# Fitting an antibody to NAD(P)H-quinone oxidoreductase subunit O

A tryptophan on a β-strand offers its broad ring to an antibody Fv at this site on NAD(P)H-quinone oxidoreductase subunit O from *Prochlorococcus marinus*. The site also includes a hydrophobic pocket, an acidic loop and a proline-rich loop. All structures and binding outcomes here are computed, with no experiment behind them.

Target: MTDSIPKKPFKKGSLVFVDRENYIKSIEALASDDDLPNYVFEGPGEILSVKDEYAQVRWRRPVPDVWLKLDQLKEYTQ

Starting Fv: VH: QVQLVQSGAEVKKPGASVKVSCKASGYNFAIYGMHWVRQAPGQGLEWMGYIIALSGEIKYNEKFKGKATMTSDTSASTAYMELSSLRSDDTAVYYCARQALFRASLAYWGQGTTVTVSS VL: DIVMTQSPSTLSASVGDRVTITCKASQSISNELAWYQQKPGKAPKLLISDAKTLQSGVPSRFSGSGSGTEFTLTISSLQPDDFATYFCQQQYDFEWTFGQGTKLEIK

A model of the two together, with the target as the first chain:
């Protein structure tokens, strides 16, 4: 299917991973770390909360949970 | 480019309070943790805590609980740390530092604010 | 709290020397360790994340190694610009404690 199909709404408990293509081109990536861990692109991360256009995502404890733009996330189906 | 600019040096008497500011630019202030780190004269670095403006999450090192109060003003892209009931052993340089996105590493640092407490 | 102990406290070396600084954790921290460089009067600068991942702009003569409880920072050929104090920081558990620092003096 094409990108024109609306994505499912993400909510608390959704399992996600980072969309590499959308993230690498983003303003957030320009201000981020130079070297992203592979596990964020492999998943899963768990959405803990959603606020505005951002989701708070937990990848590994105890590293602080991170806020990522919803349009940079994809549903993890494994 | 990411930049953190702190308020100027302070000289205080014991018992007073001081509020240090850290103005951020070049990134979305609300989504990254802003950390505070203390360095007493001739000493090492001590992690004091962090604040994440979007969620309001604040974590304190237990050593500084009750001494330090962290706040932020997202509209001004500014983090604050207030130290209360100052004593001479609160004399130190205080740094703000922005966390990396996926690690607790402190990727960007302010220039430091020297707080001197003398009687 | 996880205690981070650096050794040596002070190290004197000459330009061109290979220098190794050690950081020991009081419990396993996996690879969750960062290294910082601090020059007098300046804020610390992040050198290495995740024990061995070099930050952009950090010279390749710097390298990190280790996992679990023992970690090393190595400078393969010491340069005059490397005179500084070096700190490790564990990033495994809350309070993300720093080591006490290693002052690198150039002879």
């Amino acid at each position: 299917m094409t990108d024109s199909i609306p994505k499912k709404p993400f909510k608390k408990g959704s399992l996600v991973f980072v969309d590499r293509e959308n993230y690498i081109k983003s303003i957030e990536a320009l201000a981020s770390d130079d070297d992203l861990p592979n596990y964020v692109f492999e998943g899963p991360g768990e959405i803990l909360s959603v606020k505005d256009e951002y989701a708070q995502v937990r990848w590994r404890r105890p590293v602080p949970d991170v806020w990522l733009k919803l349009d940079q996330l994809k549903e993890y189906t494994q | 480019q990411v930049q953190l600019v702190q308020s100027g040096a302070e000289v205080k008497k014991p018992g007073a309070s001081v509020k240090v500011s850290c103005k951020a630019s070049g990134y979305n202030f609300a989504i990254y943790g802003m950390h505070w780190v203390r360095q007493a004269p001739g000493q090492g670095l001590e992690w004091m805590g962090y604040i994440i403006a979007l969620s309001g999450e604040i974590k304190y090192n237990e050593k500084f609980k009750g001494k330090a109060t962290m706040t932020s003003d997202t509209s001004a892209s500014t983090a604050y740390m207030e130290l209360s009931s100052l004593r001479s052993d609160d004399t130190a340089v205080y740094y703000c530092a922005r966390q990396a996105l996926f690690r607790a590493s402190l990727a960007y640092w302010g220039q430091g604010t020297t707080v001197t407490v003398s009687s | 709290d996880i205690v981070m102990t650096q050794s040596p406290s002070t190290l004197s070396a000459s330009v061109g020397d290979r220098v190794t600084i050690t950081c020991k954790a009081s419990q396993s921290i996996s690879n969750e360790l960062a290294w910082y460089q601090q020059k007098p009067g300046k804020a610390p600068k992040l050198l290495i994340s995740d024990a061995k991942t070099l930050q952009s702009g950090v010279p390749s003569r710097f390298s990190g190694s280790g996992s679990g409880t023992e970690f090393t920072l190595t400078i393969s050929s010491l340069q005059p610009d490397d005179f500084a104090t070096y700190f490790c920081q564990q990033q495994y558990d809350f309070e993300w404690t720093f080591g006490q620092g290693t002052k690198l003096e150039i002879k």

Numbering is sequential along each chain, and residues without a heavy-chain or light-chain label belong to the target. Each design modifies the reference, the best design so far.

## The strand face and the central binding loop

Does design 1, with heavy-chain serine 55 to methionine and light-chain tyrosine 92 to aspartate, bind more strongly or more weakly than the reference?

Prediction: Neither, so the reference stays. Heavy-chain Met55 keeps serine's contact with Trp67 and reaches Lys51, while light-chain position 92 still only grazes Pro62. Gains and losses elsewhere may cancel.

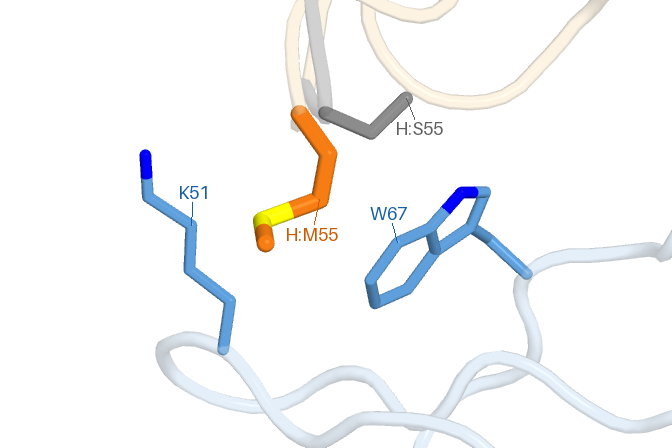
Heavy-chain serine 55 to methionine near Lys51 and Trp67, with the old side chain gray, the new one orange and target residues blue. These views use one predicted model apiece and draw its polar contacts as dashes; some don't hold up in repeat predictions, and the text doesn't count them.

Does design 2, with heavy-chain glutamine 99 to serine and alanine 100 to glycine, hold the target as well as before?

Prediction: No, it holds less well. The glutamine rests on Pro64 and the alanine brushes Asp33. The variant cannot be placed reliably, so lost packing and a floppier loop are only possible explanations.

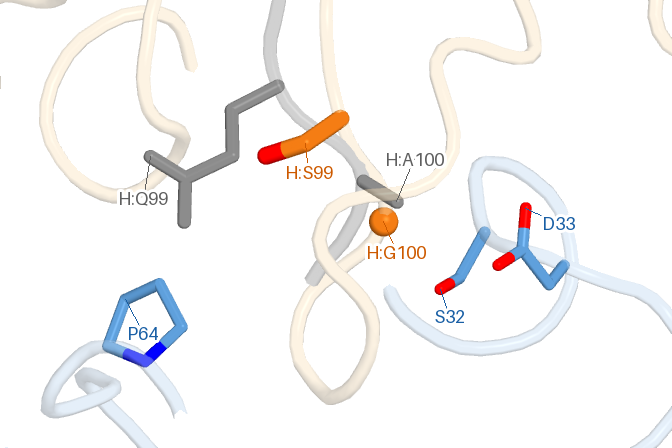
Heavy-chain glutamine 99 to serine and alanine 100 to glycine, with Ser32, Asp33 and Pro64.

Could design 3, with heavy-chain phenylalanine 102 to leucine and light-chain serine 56 to lysine, boost affinity?

Prediction: No, it likely reduces binding. The phenylalanine sits among Leu36, Pro37, Val40, Val66 and Leu68, and the serine hydrogen-bonds to Asp34. Leucine may underfill that pocket, but the new geometry is uncertain and either replacement could be responsible.

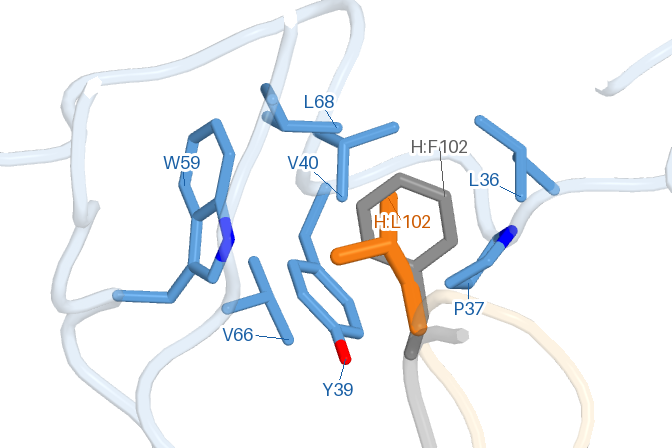
Heavy-chain phenylalanine 102 to leucine among Leu36, Pro37, Val40, Val66 and Leu68.

Should design 4, pairing heavy-chain serine 55 to tryptophan and alanine 104 to methionine, be avoided?

Prediction: Yes, binding drops. The serine lies against Trp67 and the alanine just reaches Pro64. Larger side chains might crowd these spots, though no dependable model of the complex shows it.

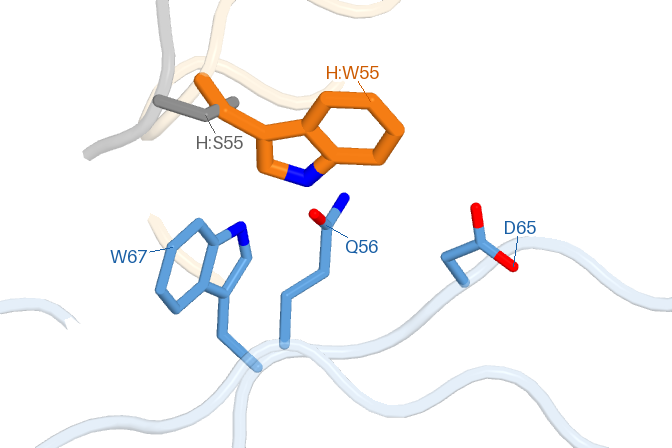
Heavy-chain serine 55 to tryptophan near Gln56, Asp65 and Trp67.

## The loops facing the light chain

What is the net effect of design 5, with light-chain serine 56 to asparagine and aspartate 93 to isoleucine?

Prediction: Essentially none, and the reference stays. Asparagine preserves a hydrogen bond and packing with Asp34, though the backbone bond disappears. Light-chain position 93 has no lasting target contact in either form.

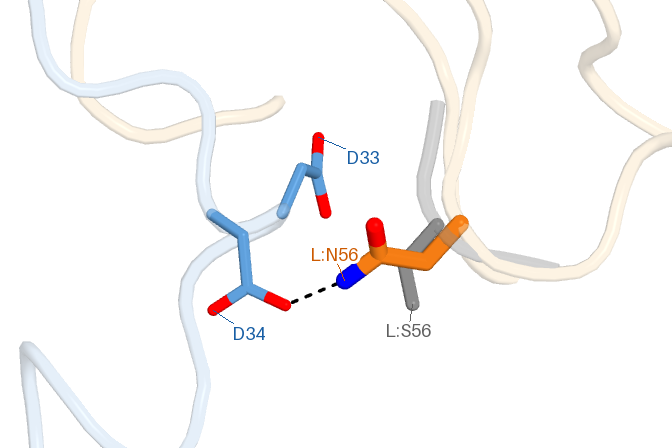
Light-chain serine 56 to asparagine beside Asp33 and Asp34.

Could design 6, with heavy-chain alanine 104 to proline and light-chain glutamate 32 to tyrosine, weaken the interaction?

Prediction: Unlikely; it should strengthen it, and this becomes the reference. Both old residues only skim the proline-rich loop. Now heavy-chain Pro104 packs against Pro64 and light-chain Tyr32 against Pro62. Rings plausibly suit these nonpolar surfaces, although their separate contributions are unknown.

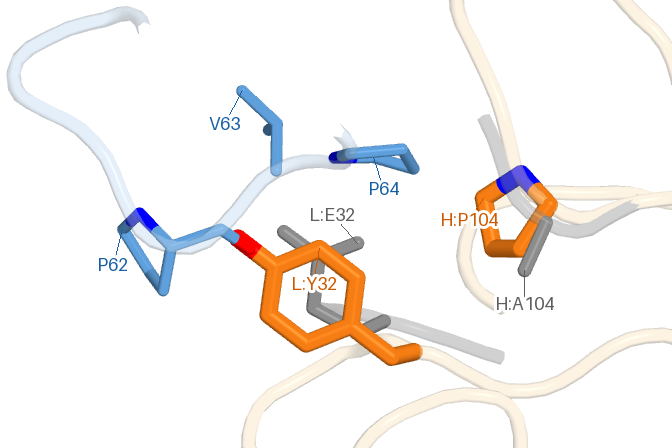
Heavy-chain alanine 104 to proline and light-chain glutamate 32 to tyrosine, with Pro62, Val63 and Pro64.

## The pocket rim and its neighbors

Is design 7, with heavy-chain leucine 54 to isoleucine and leucine 101 to glutamine, a stronger or weaker binder?

Prediction: Slightly stronger, and both replacements carry forward. Heavy-chain Ile54 keeps the Tyr54 and Trp67 contacts and the backbone bond to Lys51, but loses Lys51 packing. Heavy-chain Gln101 trades Val66 packing and a backbone bond to Asp33 for a hydrogen bond to Trp67's backbone, something leucine's side chain cannot supply.

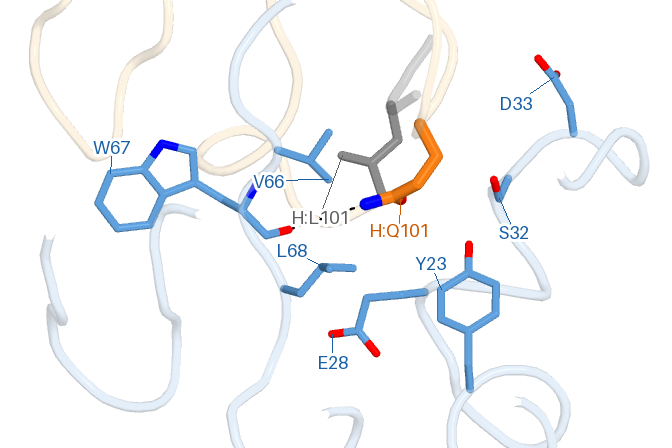
Heavy-chain leucine 101 to glutamine near Tyr23, Asp33, Val66 and Trp67.

Does design 8, with heavy-chain isoleucine 54 to leucine and glutamine 99 to glycine, hold on as well as the reference?

Prediction: No, its hold weakens. Leucine regains Lys51 packing, but Pro64 loses contact with both heavy-chain position 99 and light-chain Trp96. Since earlier references carry this leucine, glycine is the likelier cause.

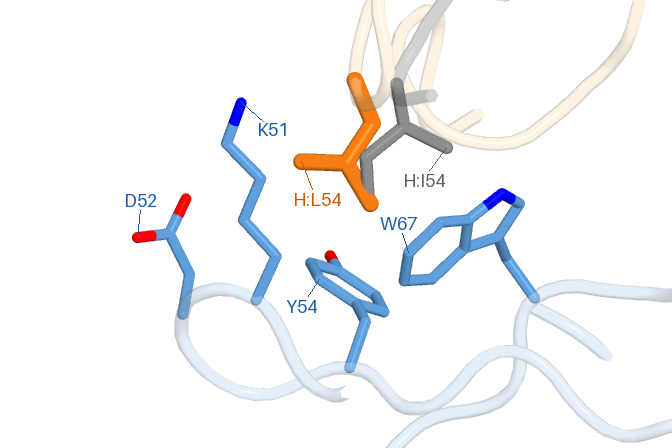
Heavy-chain isoleucine 54 to leucine beside Lys51, Tyr54 and Trp67.

Could design 9, with heavy-chain tyrosine 32 to methionine and glutamine 101 to asparagine, raise affinity?

Prediction: No, binding likely stays level, and neither replacement is kept. Methionine loses tyrosine's hydrogen bond to the Glu28 backbone. Asparagine gives up Trp67 but bonds to Tyr23, Ser32 and that same Glu28 backbone, perhaps compensating. Some light-chain packing on the acidic loop also goes.

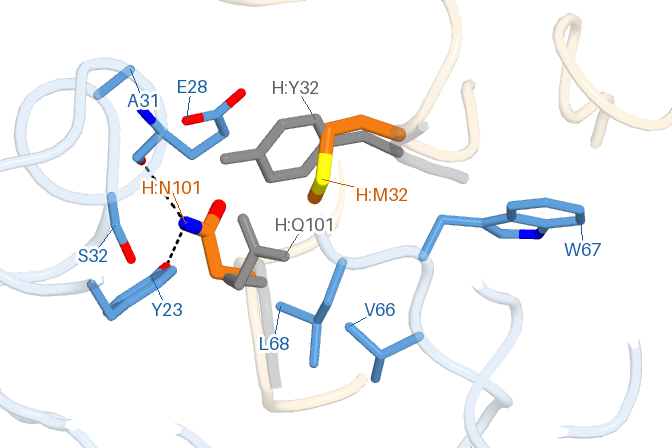
Heavy-chain tyrosine 32 to methionine and glutamine 101 to asparagine, with Tyr23, Glu28, Ser32 and Trp67.

Should design 10, with heavy-chain glutamine 99 to serine and alanine 100 to lysine, be avoided?

Prediction: Not necessarily; it is neutral, leaving the reference unchanged. Serine loses Pro64, while lysine lies along Asp33 and forms salt bridges with Asp34 and Asp35. These may offset the loss in a way that glycine in design 2 cannot.

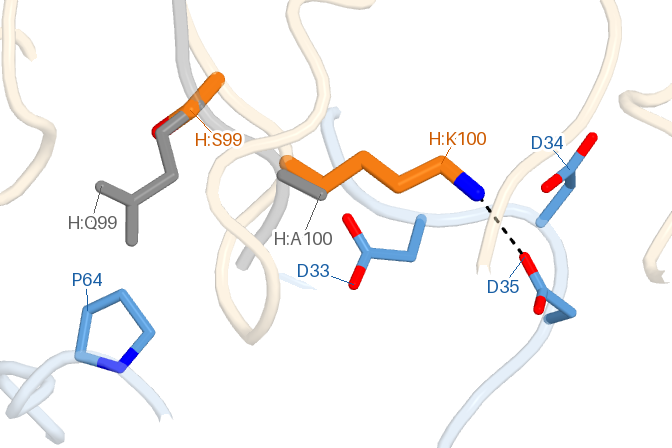
Heavy-chain glutamine 99 to serine and alanine 100 to lysine, with Asp33, Asp34, Asp35 and Pro64.

What is the net effect of design 11, with heavy-chain glycine 33 to tyrosine and alanine 100 to proline?

Prediction: A slight gain in binding, making this the reference. Tyrosine hydrogen-bonds to the Asp65 backbone from a previously idle position. Proline meets Asp33 more fully than alanine and may stiffen the binding loop. Heavy-chain Ile52 and Gln101 gain contacts with Trp67 and Ser32 respectively, while light-chain Trp96 leaves Pro64.

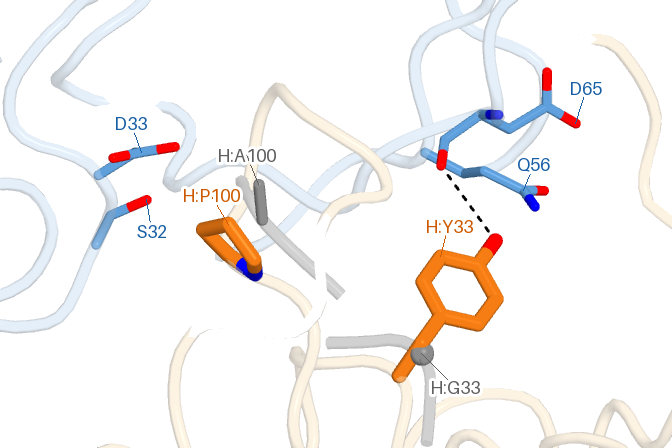
Heavy-chain glycine 33 to tyrosine and alanine 100 to proline, with Ser32, Asp33, Gln56 and Asp65.

## The hydrophobic pocket and Pro64

Could design 12, with heavy-chain glutamine 101 to tyrosine and phenylalanine 102 to tyrosine, weaken the interaction?

Prediction: Yes, likely by a large margin. Heavy-chain Tyr101 finds new contacts but loses the hydrogen bond to Tyr23, and heavy-chain Tyr102 loses Leu36 and Val66. Heavy-chain Arg103 also releases the Asp35 backbone. Bulk at the rim or a hydroxyl in the nonpolar pocket could be responsible.

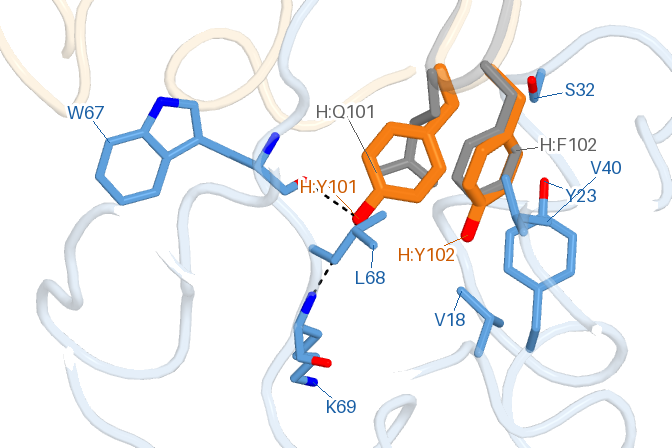
Heavy-chain glutamine 101 to tyrosine and phenylalanine 102 to tyrosine, with Val18, Tyr23, Val40, Trp67 and Leu68.

Is design 13, with heavy-chain glutamine 99 to histidine, a stronger or weaker binder?

Prediction: Stronger, and it becomes the reference. By now the glutamine only grazes Pro64, whereas histidine packs against it. This lone replacement earns the credit, probably because its flat ring fits against the proline.

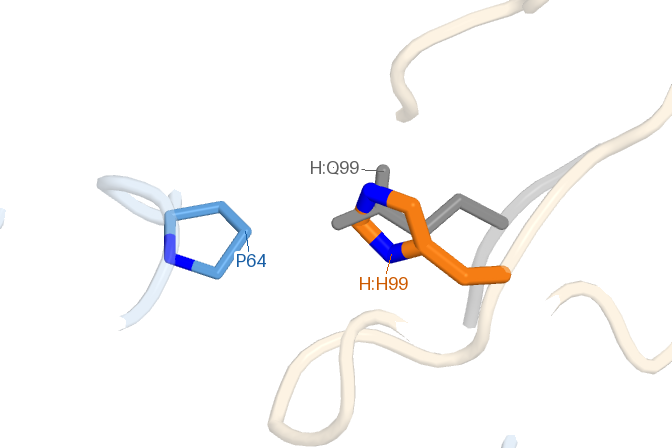
Heavy-chain glutamine 99 to histidine beside Pro64.

Does design 14, with heavy-chain isoleucine 54 to tryptophan and phenylalanine 102 to tyrosine, hold the target as well as before?

Prediction: No, it holds far less well. Tryptophan adds Lys51 packing, tyrosine exchanges Val66 for Trp59, and heavy-chain Arg103 loses its salt bridge to Asp35. The contacts alone hardly explain so large a drop. Design 12 shares this tyrosine, suggesting a cost for burying its hydroxyl, though neither design isolates it.

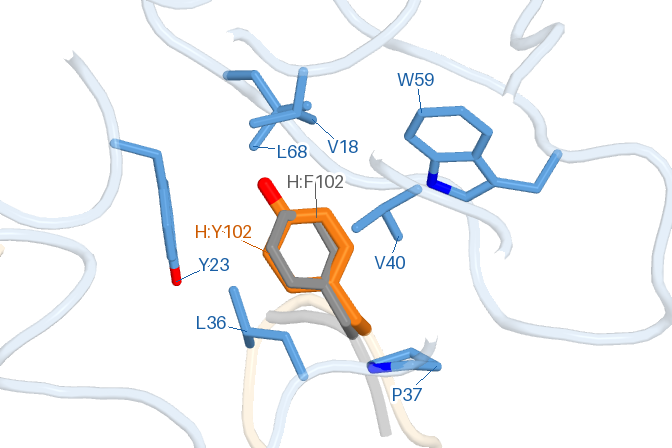
Heavy-chain phenylalanine 102 to tyrosine among Val18, Tyr23, Leu36, Val40, Trp59 and Leu68.

## The whole interface

Design 13 is the best overall, predicted to bind far better than the start, with moderate confidence in its modelled interface. Its replacements give heavy-chain Tyr33, Ile54, His99, Pro100, Gln101 and Pro104, plus light-chain Tyr32.

Final Fv: VH: QVQLVQSGAEVKKPGASVKVSCKASGYNFAIYYMHWVRQAPGQGLEWMGYIIAISGEIKYNEKFKGKATMTSDTSASTAYMELSSLRSDDTAVYYCARHPQFRPSLAYWGQGTTVTVSS VL: DIVMTQSPSTLSASVGDRVTITCKASQSISNYLAWYQQKPGKAPKLLISDAKTLQSGVPSRFSGSGSGTEFTLTISSLQPDDFATYFCQQQYDFEWTFGQGTKLEIK

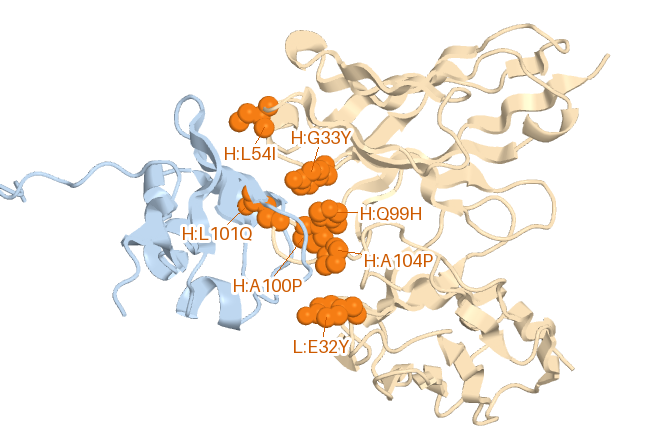
The final complex, with the target pale blue, the binder pale orange and side chains that differ from the start as orange spheres.

The predictions favor heavy-chain Phe102 in the hydrophobic pocket and rings against the proline-rich loop: heavy-chain His99 and Pro104 on Pro64, and light-chain Tyr32 on Pro62. Aliphatic side chains at heavy-chain positions 31 and 54 cover Tyr54 and Trp67, while heavy-chain Arg103 pairs with Asp35. More tentatively, they favor an amide at heavy-chain position 101 on the pocket rim, heavy-chain Pro100 against Asp33, and heavy-chain Tyr33 bonding to the Asp65 backbone.

On the evidence of paired replacements, the heavy-chain choices they disfavor are glycine at 99 or 100, combined bulk at 55 and 104, and leucine or especially tyrosine at 102.